# Fitting an antibody to 4-oxalocrotonate tautomerase

The binder, an antibody Fv, covers a largely hydrophobic patch of strands on bacterial 4-oxalocrotonate tautomerase, along with a neighbouring helix and loops bearing acidic side chains.

Target sequence: MIVYKCLVNGRIAEPARERVREGLQRINAARFGVPPESLSVEFTEVAPGLWFTAGEPSQASMVLGSVPAGTDQPSRIALMDEVARMFSEITGAPYHDVMVVAADRSGA

Starting design: VH: QVQLQQSGAEVKKPGESLKISCEASGYTFTHYSIGWVRQMPGKGLEWMGIIDPYKSNTRYSPPFQGQVTITADRSITTAYLEWSSLKASDTAMYYCARGSQFRGPFGFDPWGQGTLVTVSS VL: DIQMTQSPDSLAVSLGERATINCESSQTLSILGFDIYFLAWYQQKPGQPPKLLISWASNRASGVPDRFSGSGSGTSFTLTISSLQAEDVAVYYCQQTLFGPFTFGQGTRLEIK

Backbone model:
């Protein structure tokens, strides 16, 4: 099961949420060879000023992914970059304000 | 190939200024942060601070705030660590390392080879 | 600042045996209760810069042998070397990567018994 949790700085309306979900499904299906419907995607909106990381800008949105183990680092970076670009295009968030994590799903 | 190449070892006297460099290659410089780490002789790793070359903002660990200046020059893909007035206690190895602030904080990779700074009378 | 404490300070392990290094943070290394922990492990051999081993508590970096594994959650994390090799003699550091300043543990020296 591939899981994504999108922590959005500000608001994301239902049409944009659906487009992000579909983009994540497409990108991950292609890279991991899984059915698009096997992804779980959740959204959390955080109002500006309630989103704080002591060492990070408050303007960041985060896309936190739990993906199949065994992805090498270059492929992981490419995956994270593709997700960041897709998220940026759909939501209008600047590319440099999108933080993506594609961590190996815990299995041990 | 992603590399961070640091400037060579320095031998300085207390009170002198110093600026050491970390030249990045093999990746888009503005897509990643550069952090600086101090390792005093025989000691562990100490986080000094970080610069985002795209936004040109910096963050420092409290002991280093006001003690050093971290800068970057995007035109030559180089980060810098600078002292206006060195102390003997600044004798240490200094590493730069590439961080990931925008596309997953996977830690710091790669690291530069280190710059040994020796400050003695 | 988030404090990072490693244990033990040093250990000696026979070739082929399991080595276990612990790291504890002063606060949870996740955001909003998500099951991704911003904890990295590094290996530093004498005369060399640190090398990233593990990201996000359990994610092996490229080129890191399968004998290295990371685990843990919340505030308690473990680096395990399942079958120690001679080239694994080094100092190992944990680092939290959640909030700046991105603090390190004090290090753990691993030697061959």
């Amino acid at each position: 099961m591939i899981v994504y949790k999108c922590l959005v700085n500000g608001r994301i309306a239902e049409p944009a949420r659906e487009r992000v979900r579909e983009g994540l499904q497409r990108i991950n299906a292609a890279r991991f060879g899984v059915p698009p419907e096997s992804l779980s995607v959740e959204f959390t909106e955080v109002a500006p000023g309630l989103w704080f990381t002591a060492g990070e800008p408050s303007q960041a949105s985060m896309v936190l992914g739990s993906v199949p183990a065994g992805t090498d680092q270059p492929s992981r970076i490419a995956l994270m970059d593709e997700v960041a670009r897709m998220f940026s295009e759909i939501t209008g968030a600047p590319y440099h304000d999108v933080m993506v994590v594609a961590a190996d799903r815990s299995g041990a | 190939q992603v590399q961070l190449q640091q400037s060579g070892a320095e031998v300085k006297k207390p009170g002198e200024s110093l600026k050491i460099s970390c030249e990045a290659s093999g990746y888009t410089f503005t897509h990643y942060s550069i952090g600086w780490v101090r390792q005093m002789p025989g000691k562990g790793l100490e986080w000094m601070g970080i610069i985002d070359p795209y936004k040109s903002n910096t963050r420092y660990s409290p002991p280093f705030q006001g003690q050093v200046t971290i800068t970057a020059d995007r035109s030559i893909t180089t980060a810098y660590l600078e002292w206006s007035s060195l102390k003997a206690s600044d004798t240490a190895m200094y590493y730069c390392a590439r961080g990931s602030q925008f596309r997953g904080p996977f830690g710091f990779d790669p690291w530069g080879q280190g710059t040994l700074v020796t400050v003695s009378s | 600042d988030i404090q990072m404490t490693q244990s033990p300070d040093s250990l000696a392990v026979s070739l082929g045996e399991r080595a276990t290094i612990n790291c504890e943070s002063s606060q949870t290394l996740s955001i909003l209760g998500f099951d991704i922990y911003f904890l990295a492990w590094y290996q530093q051999k004498p005369g060399q810069p640190p090398k990233l081993l593990i990201s996000w508590a359990s994610n092996r970096a490229s080129g890191v042998p399968d004998r290295f594994s990371g685990s843990g959650s919340g505030t308690s994390f473990t680096l395990t070397i399942s079958s120690l090799q001679a080239e694994d003699v080094a100092v190992y550091y944990c680092q939290q990567t959640l909030f700046g300043p991105f603090t390190f543990g004090q290090g753990t020296r691993l030697e061959i018994k």

All structures and binding effects here come from computer prediction, not measurement. Numbering is sequential along each chain. Binder residues are marked VH or VL, and unmarked residues belong to the target. Each variant is built on and compared with the baseline, the best design so far.

## The VH CDR3 loop and the strands

Q: What happens with P to L at position 105 of VH?

A: The variant is predicted to bind far worse and is dropped. The proline rests against the target's M99, whereas the leucine version cannot be placed reliably, leaving no contacts to compare. Proline restricts the backbone, so it may help shape this CDR3 loop.

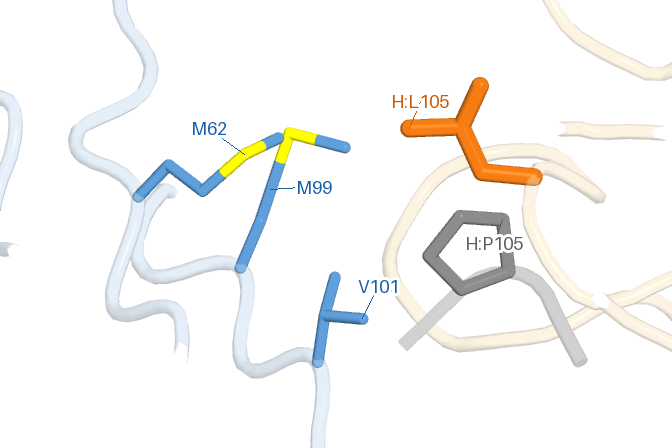
P to L at position 105 of VH, with the old side chain gray, the new one orange, and target M62, M99 and V101 blue. Dashes in these pictures mark polar contacts in a single prediction; the discussion ignores those that don't recur across predictions.

Q: How does L to I at position 32 of VL fare?

A: It is predicted to bind worse, so leucine stays. This CDR1 leucine touches the target's L7, while isoleucine finds no lasting partner. Both are hydrophobic and equal in size, which suggests that where the side chain branches matters.

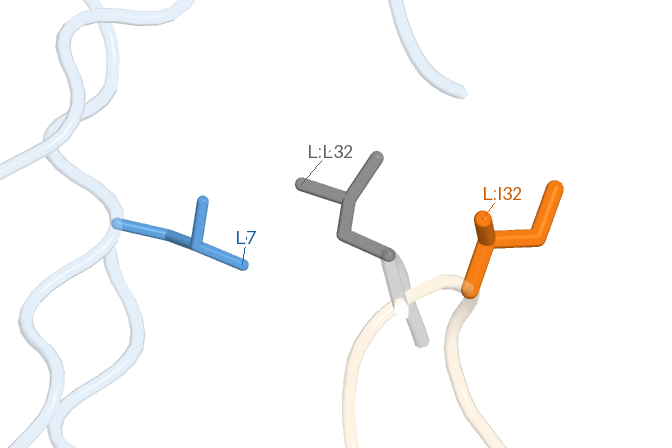
L to I at position 32 of VL, beside target L7.

## The helix and the neighbouring strands

Q: What about P replacing F in CDR3, F to P at position 102 of VH, together with S to D at position 62 of VL?

A: The pair is predicted to bind better and enters the baseline. VH F102 lay against H96 and shared a backbone hydrogen bond with V100, whereas the proline meets I77 on the helix. In CDR2, VL D62 keeps the serine's contact with Q73, adds D72 and hydrogen-bonds to the Q73 backbone. Aspartate often suits the exposed backbone NH groups at the start of a helix.

VH S100 and VH Q101 also gain helix contacts, while VH G104 loses its bond to V100. The grip seems to shift toward the helix, though neither edit can be credited alone.

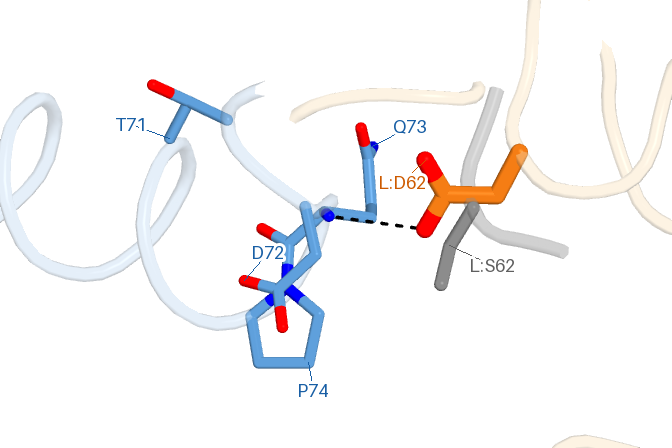
S to D at position 62 of VL, with target T71, D72, Q73 and P74.

Q: On this baseline, what does P to L at position 105 of VH do?

A: Predicted binding is worse, and proline is retained. Here the proline has no stable target contact, and leucine only grazes M99. VL F99 gains F52, but VH R59 loses A54. A role for proline in loop shape would fit both leucine results.

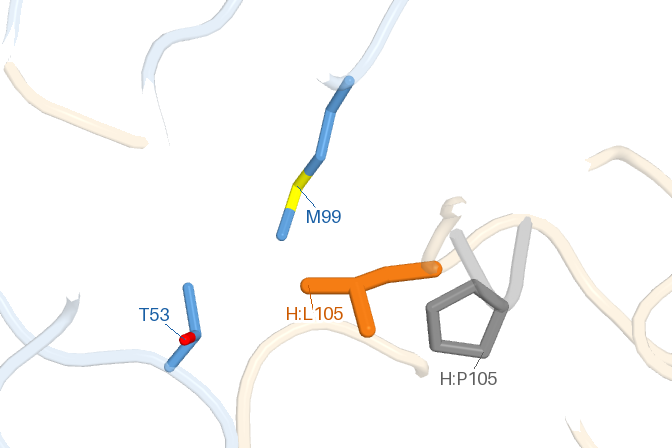
P to L at position 105 of VH, with target T53 and M99.

Q: What follows from I to V at position 36 and P to K at position 101, both in VL?

A: Predicted binding is about the same, so neither is kept. The shorter valine holds L64 but loses V101. The lysine reaches A54, where proline had no regular partner, and VL F99 gains a backbone hydrogen bond to A54. The edits may offset each other, or each may matter little.

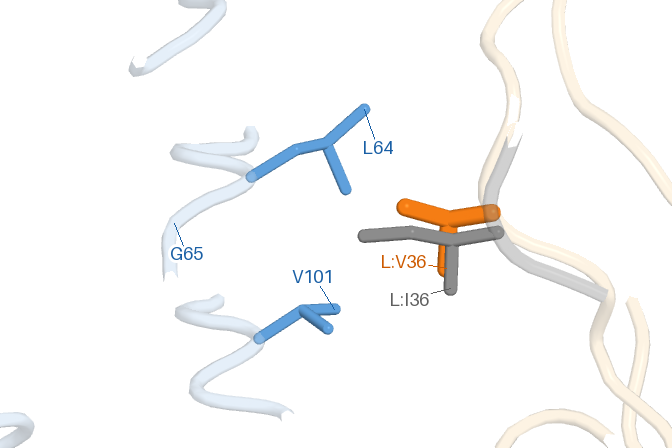
I to V at position 36 of VL, with target L64, G65 and V101.

Q: How does VL respond to F to Y at position 38, N to H at position 59 and D to S at position 62?

A: This variant is predicted to bind far worse and is set aside. In the baseline, VL F38 sits on M62 and V101, VL N59 bonds to the D104 backbone, and VL D62 holds the start of the helix. The variant has no dependable modelled arrangement, so contacts cannot tell which edit is responsible.

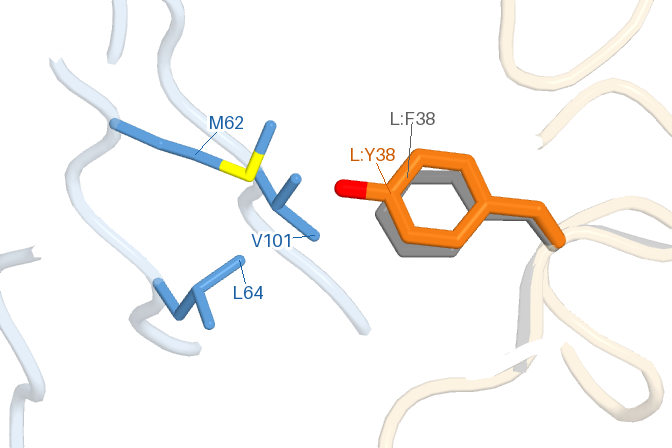
F to Y at position 38 of VL, with the variant laid onto the earlier design's pose beside target M62, L64 and V101.

Q: What is the effect of Q to S at position 101 of VH?

A: With serine, the design is predicted to bind better and becomes the baseline. Both residues touch M80, and the difference appears nearby: VH R103 gives up H96 but gains M80, A84 and a hydrogen bond to the Y95 backbone. The smaller side chain may let that arginine settle against the helix.

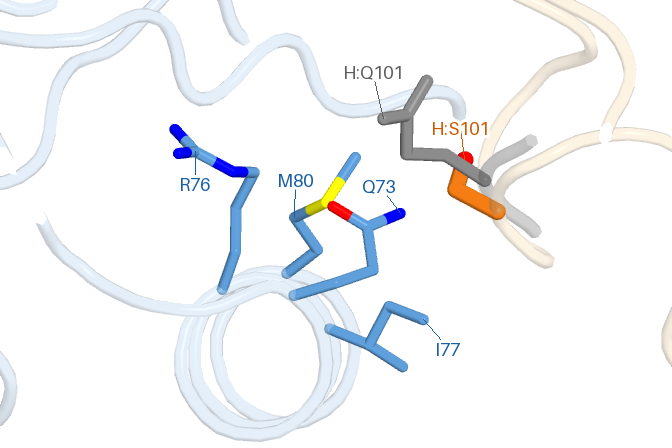
Q to S at position 101 of VH, with target Q73, R76, I77 and M80.

## The rim of the interface

Q: What comes of F to L at position 34 with D to S at position 62, both in VL?

A: The result is predicted to bind worse, leaving the baseline in place. Leucine keeps the phenylalanine's partners, K5, L7 and L64. Serine loses D72 and the backbone bond to Q73, which it now only brushes, and VH R103 loses a hydrogen bond to Y95. The contacts point toward the serine, without isolating it.

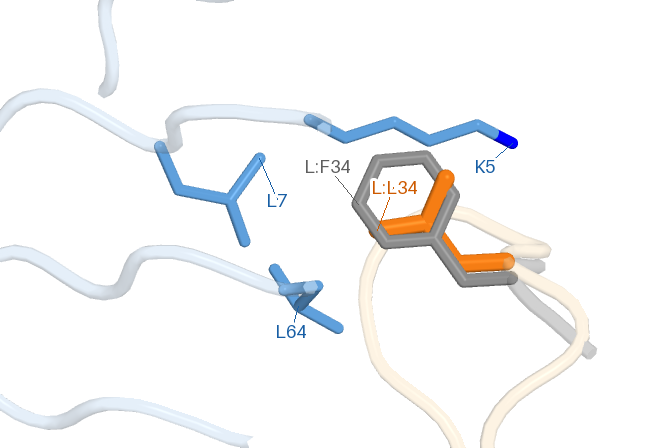
F to L at position 34 of VL, with target K5, L7 and L64.

Q: How about R to K at position 59 of VH?

A: Binding is predicted to be essentially unchanged, and arginine stays. This CDR2 arginine touches A54 and forms a salt bridge with E56, while lysine simply rests against E56. That bridge appears to contribute little.

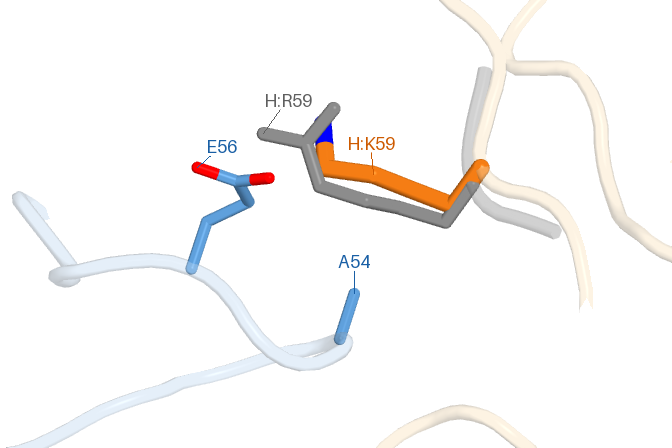
R to K at position 59 of VH, with target A54 and E56.

Q: What do S to G at position 100 of VH and G to S at position 100 of VL do together?

A: They give a variant predicted to bind far worse, and both are discarded. The VL serine makes fuller contact with A54 than glycine did, but the VH glycine loses the backbone hydrogen bond to Q73. VH S101 also leaves M80, and VH F106 leaves M99. Glycine may loosen VH CDR3, although the VL edit could share the blame.

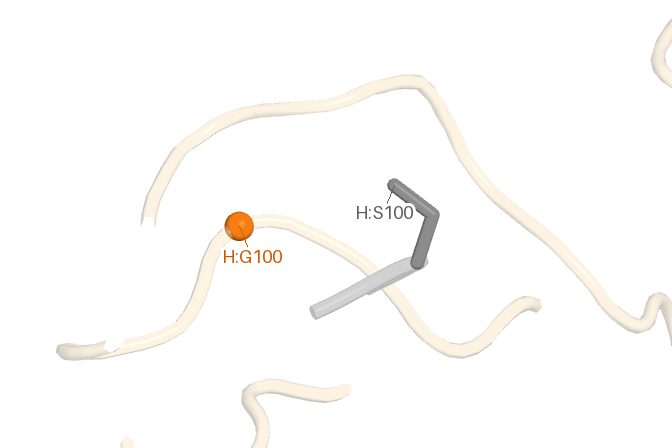
S to G at position 100 of VH, with the old binder laid onto the new pose and no target residue close enough to draw.

Q: What if VL takes F to D at position 34 and N to K at position 59?

A: It is predicted to bind about as well, so the baseline stands. Aspartate loses the ring's contact with L7 but forms a salt bridge with K5. Lysine trades the asparagine's hydrogen bonds to D104 for one to Q73 and sits near R76, another positive charge. Gains and losses may cancel.

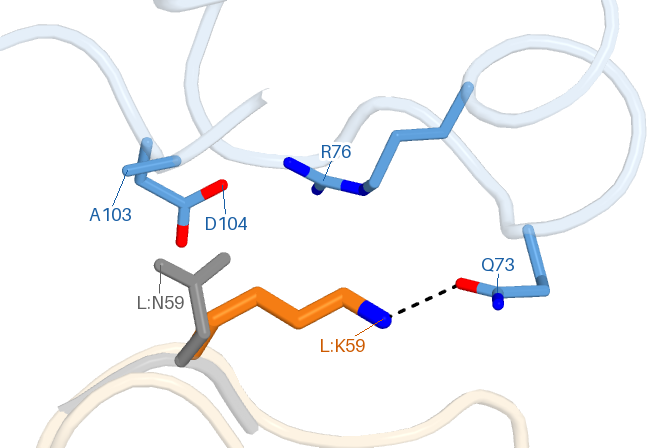
N to K at position 59 of VL, with target Q73, R76, A103 and D104.

Q: What does P to K at position 101 of VL do alone?

A: Predicted binding holds level, and the edit is not adopted. Lysine again reaches A54, and VL F99 gains W51, T53 and a backbone bond to A54, while VL I31 loses L7. Extra contacts evidently need not improve a design. This also suggests that the earlier valine at VL position 36 costs little.

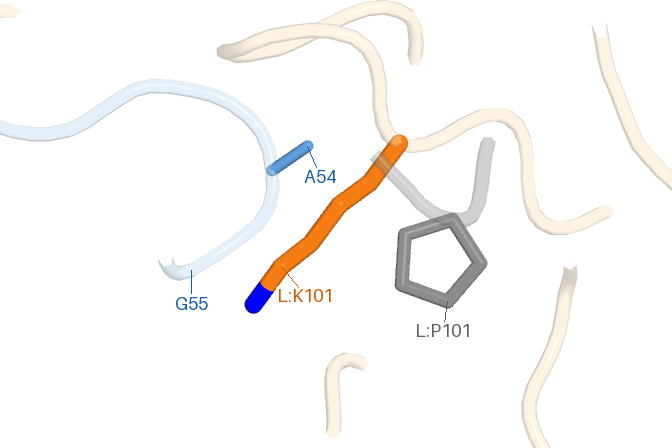
P to K at position 101 of VL, with target A54 and G55.

Q: How does K to R at position 55 of VH fare alongside D to S at position 62 of VL?

A: The combination is predicted to bind worse and is dropped. Arginine preserves the lysine's salt bridge with D97 and adds H96, and VL D35 gains a bridge to K5. Serine again gives up D72 and the Q73 backbone bond, a recurring loss that makes it the likelier cause.

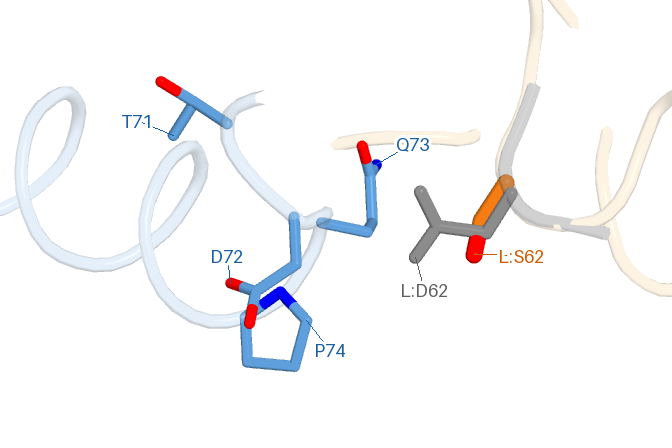
D to S at position 62 of VL, with target T71, D72, Q73 and P74.

## The strand face and its flanking loops

Q: What results from F to Y at position 34 and G to A at position 100, both in VL?

A: Little changes in predicted binding, and neither edit is carried forward. Tyrosine keeps K5, L7 and L64 and adds a hydrogen bond to T44. Alanine rests on A54, which glycine only skimmed. The new bond may merely replace one to water.

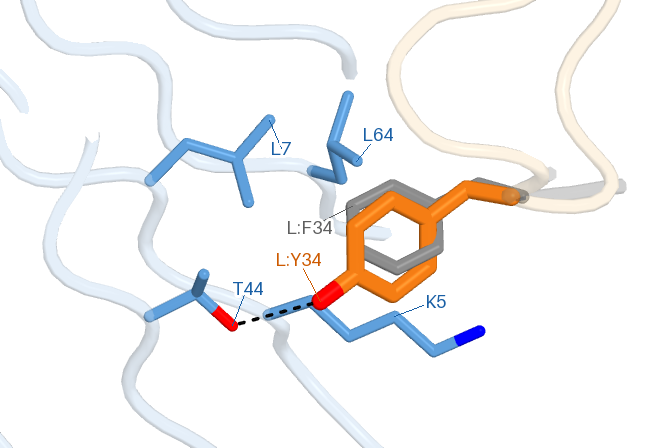
F to Y at position 34 of VL, with target K5, L7, T44 and L64.

Q: What happens with I to S at position 36 of VL?

A: Serine is predicted to bind far worse, so isoleucine remains. Isoleucine covers L64 and V101, whereas serine scarcely reaches A103, and VL W56 loses M80 as well. A small polar group probably leaves this hydrophobic patch poorly filled, where valine could still cover part of it.

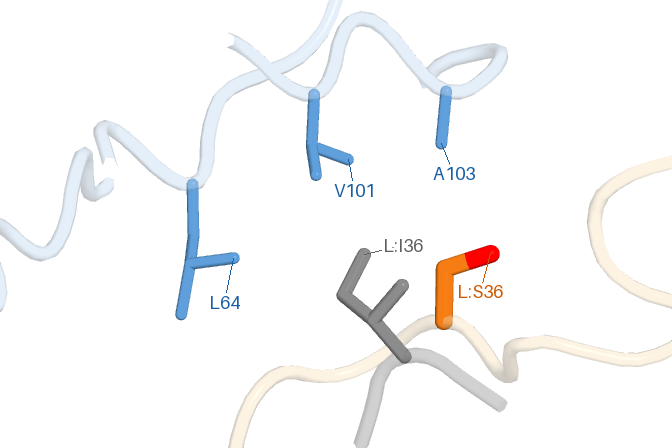
I to S at position 36 of VL, with target L64, V101 and A103.

Q: What about S to W at position 33 and K to R at position 55 of VH, with N to T at position 59 of VL?

A: This design is predicted to bind better, and all three edits are kept. In VH CDR1, tryptophan reaches T53 and A54, where serine had no lasting contact. Arginine maintains the D97 salt bridge, and threonine retains the bond to the D104 backbone while losing the one to its side chain. VH I50 gains A54 and VH R59 gains F52, though VH R103 leaves M80 and A84. Fuller coverage of the A54 loop is a plausible reason, but no edit is isolated.

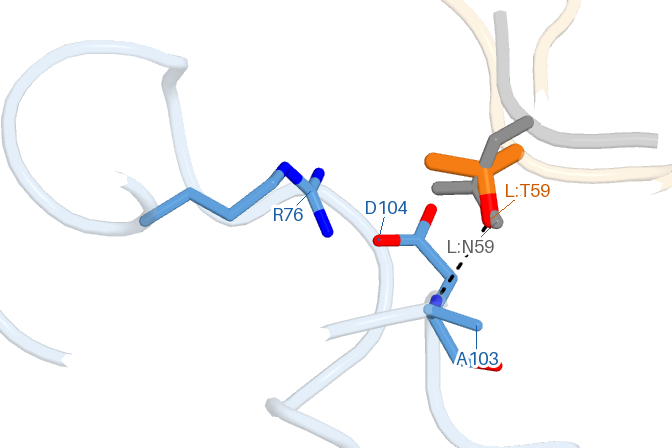
N to T at position 59 of VL, with target R76, A103 and D104.

## The whole interface

The best design carries VH W33, R55, S101 and P102 with VL T59 and D62, and is predicted to bind far better than the start.

Final design: VH: QVQLQQSGAEVKKPGESLKISCEASGYTFTHYWIGWVRQMPGKGLEWMGIIDPYRSNTRYSPPFQGQVTITADRSITTAYLEWSSLKASDTAMYYCARGSSPRGPFGFDPWGQGTLVTVSS VL: DIQMTQSPDSLAVSLGERATINCESSQTLSILGFDIYFLAWYQQKPGQPPKLLISWASTRADGVPDRFSGSGSGTSFTLTISSLQAEDVAVYYCQQTLFGPFTFGQGTRLEIK

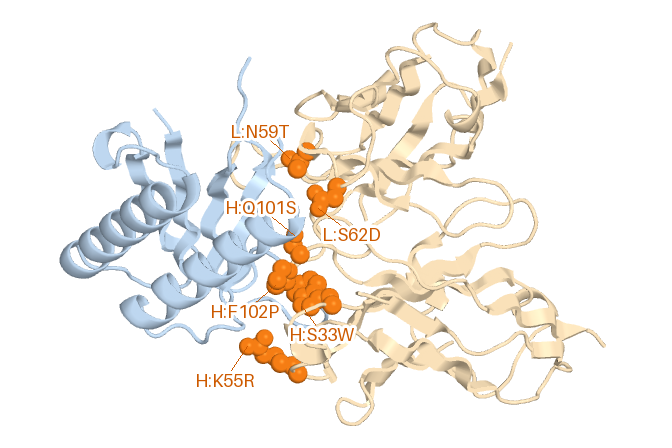
The final complex, with the target pale blue, the binder pale orange and side chains that differ from the start as orange spheres.

On the target's strands, the predictions favor hydrophobic cover: leucine at VL 32 against L7, and a branched nonpolar residue at VL 36 over L64, with VL F38 and VL W56 on V101. At the helix, they favor aspartate at VL 62 and a compact VH CDR3 with serines at 100 and 101 and prolines at 102 and 105. On the loops, the favored design puts a positive charge at VH 55 beside D97 and a large aromatic at VH 33 against T53 and A54, though the latter is tested only in combination.

VH 59 and VL 101 tolerate lysine, and VL 34 appears to accept tyrosine or aspartate. The predictions argue against isoleucine at VL 32, serine at VL 36 and leucine at VH 105 and, on the evidence of combined edits, against serine at VL 62 and glycine at VH 100.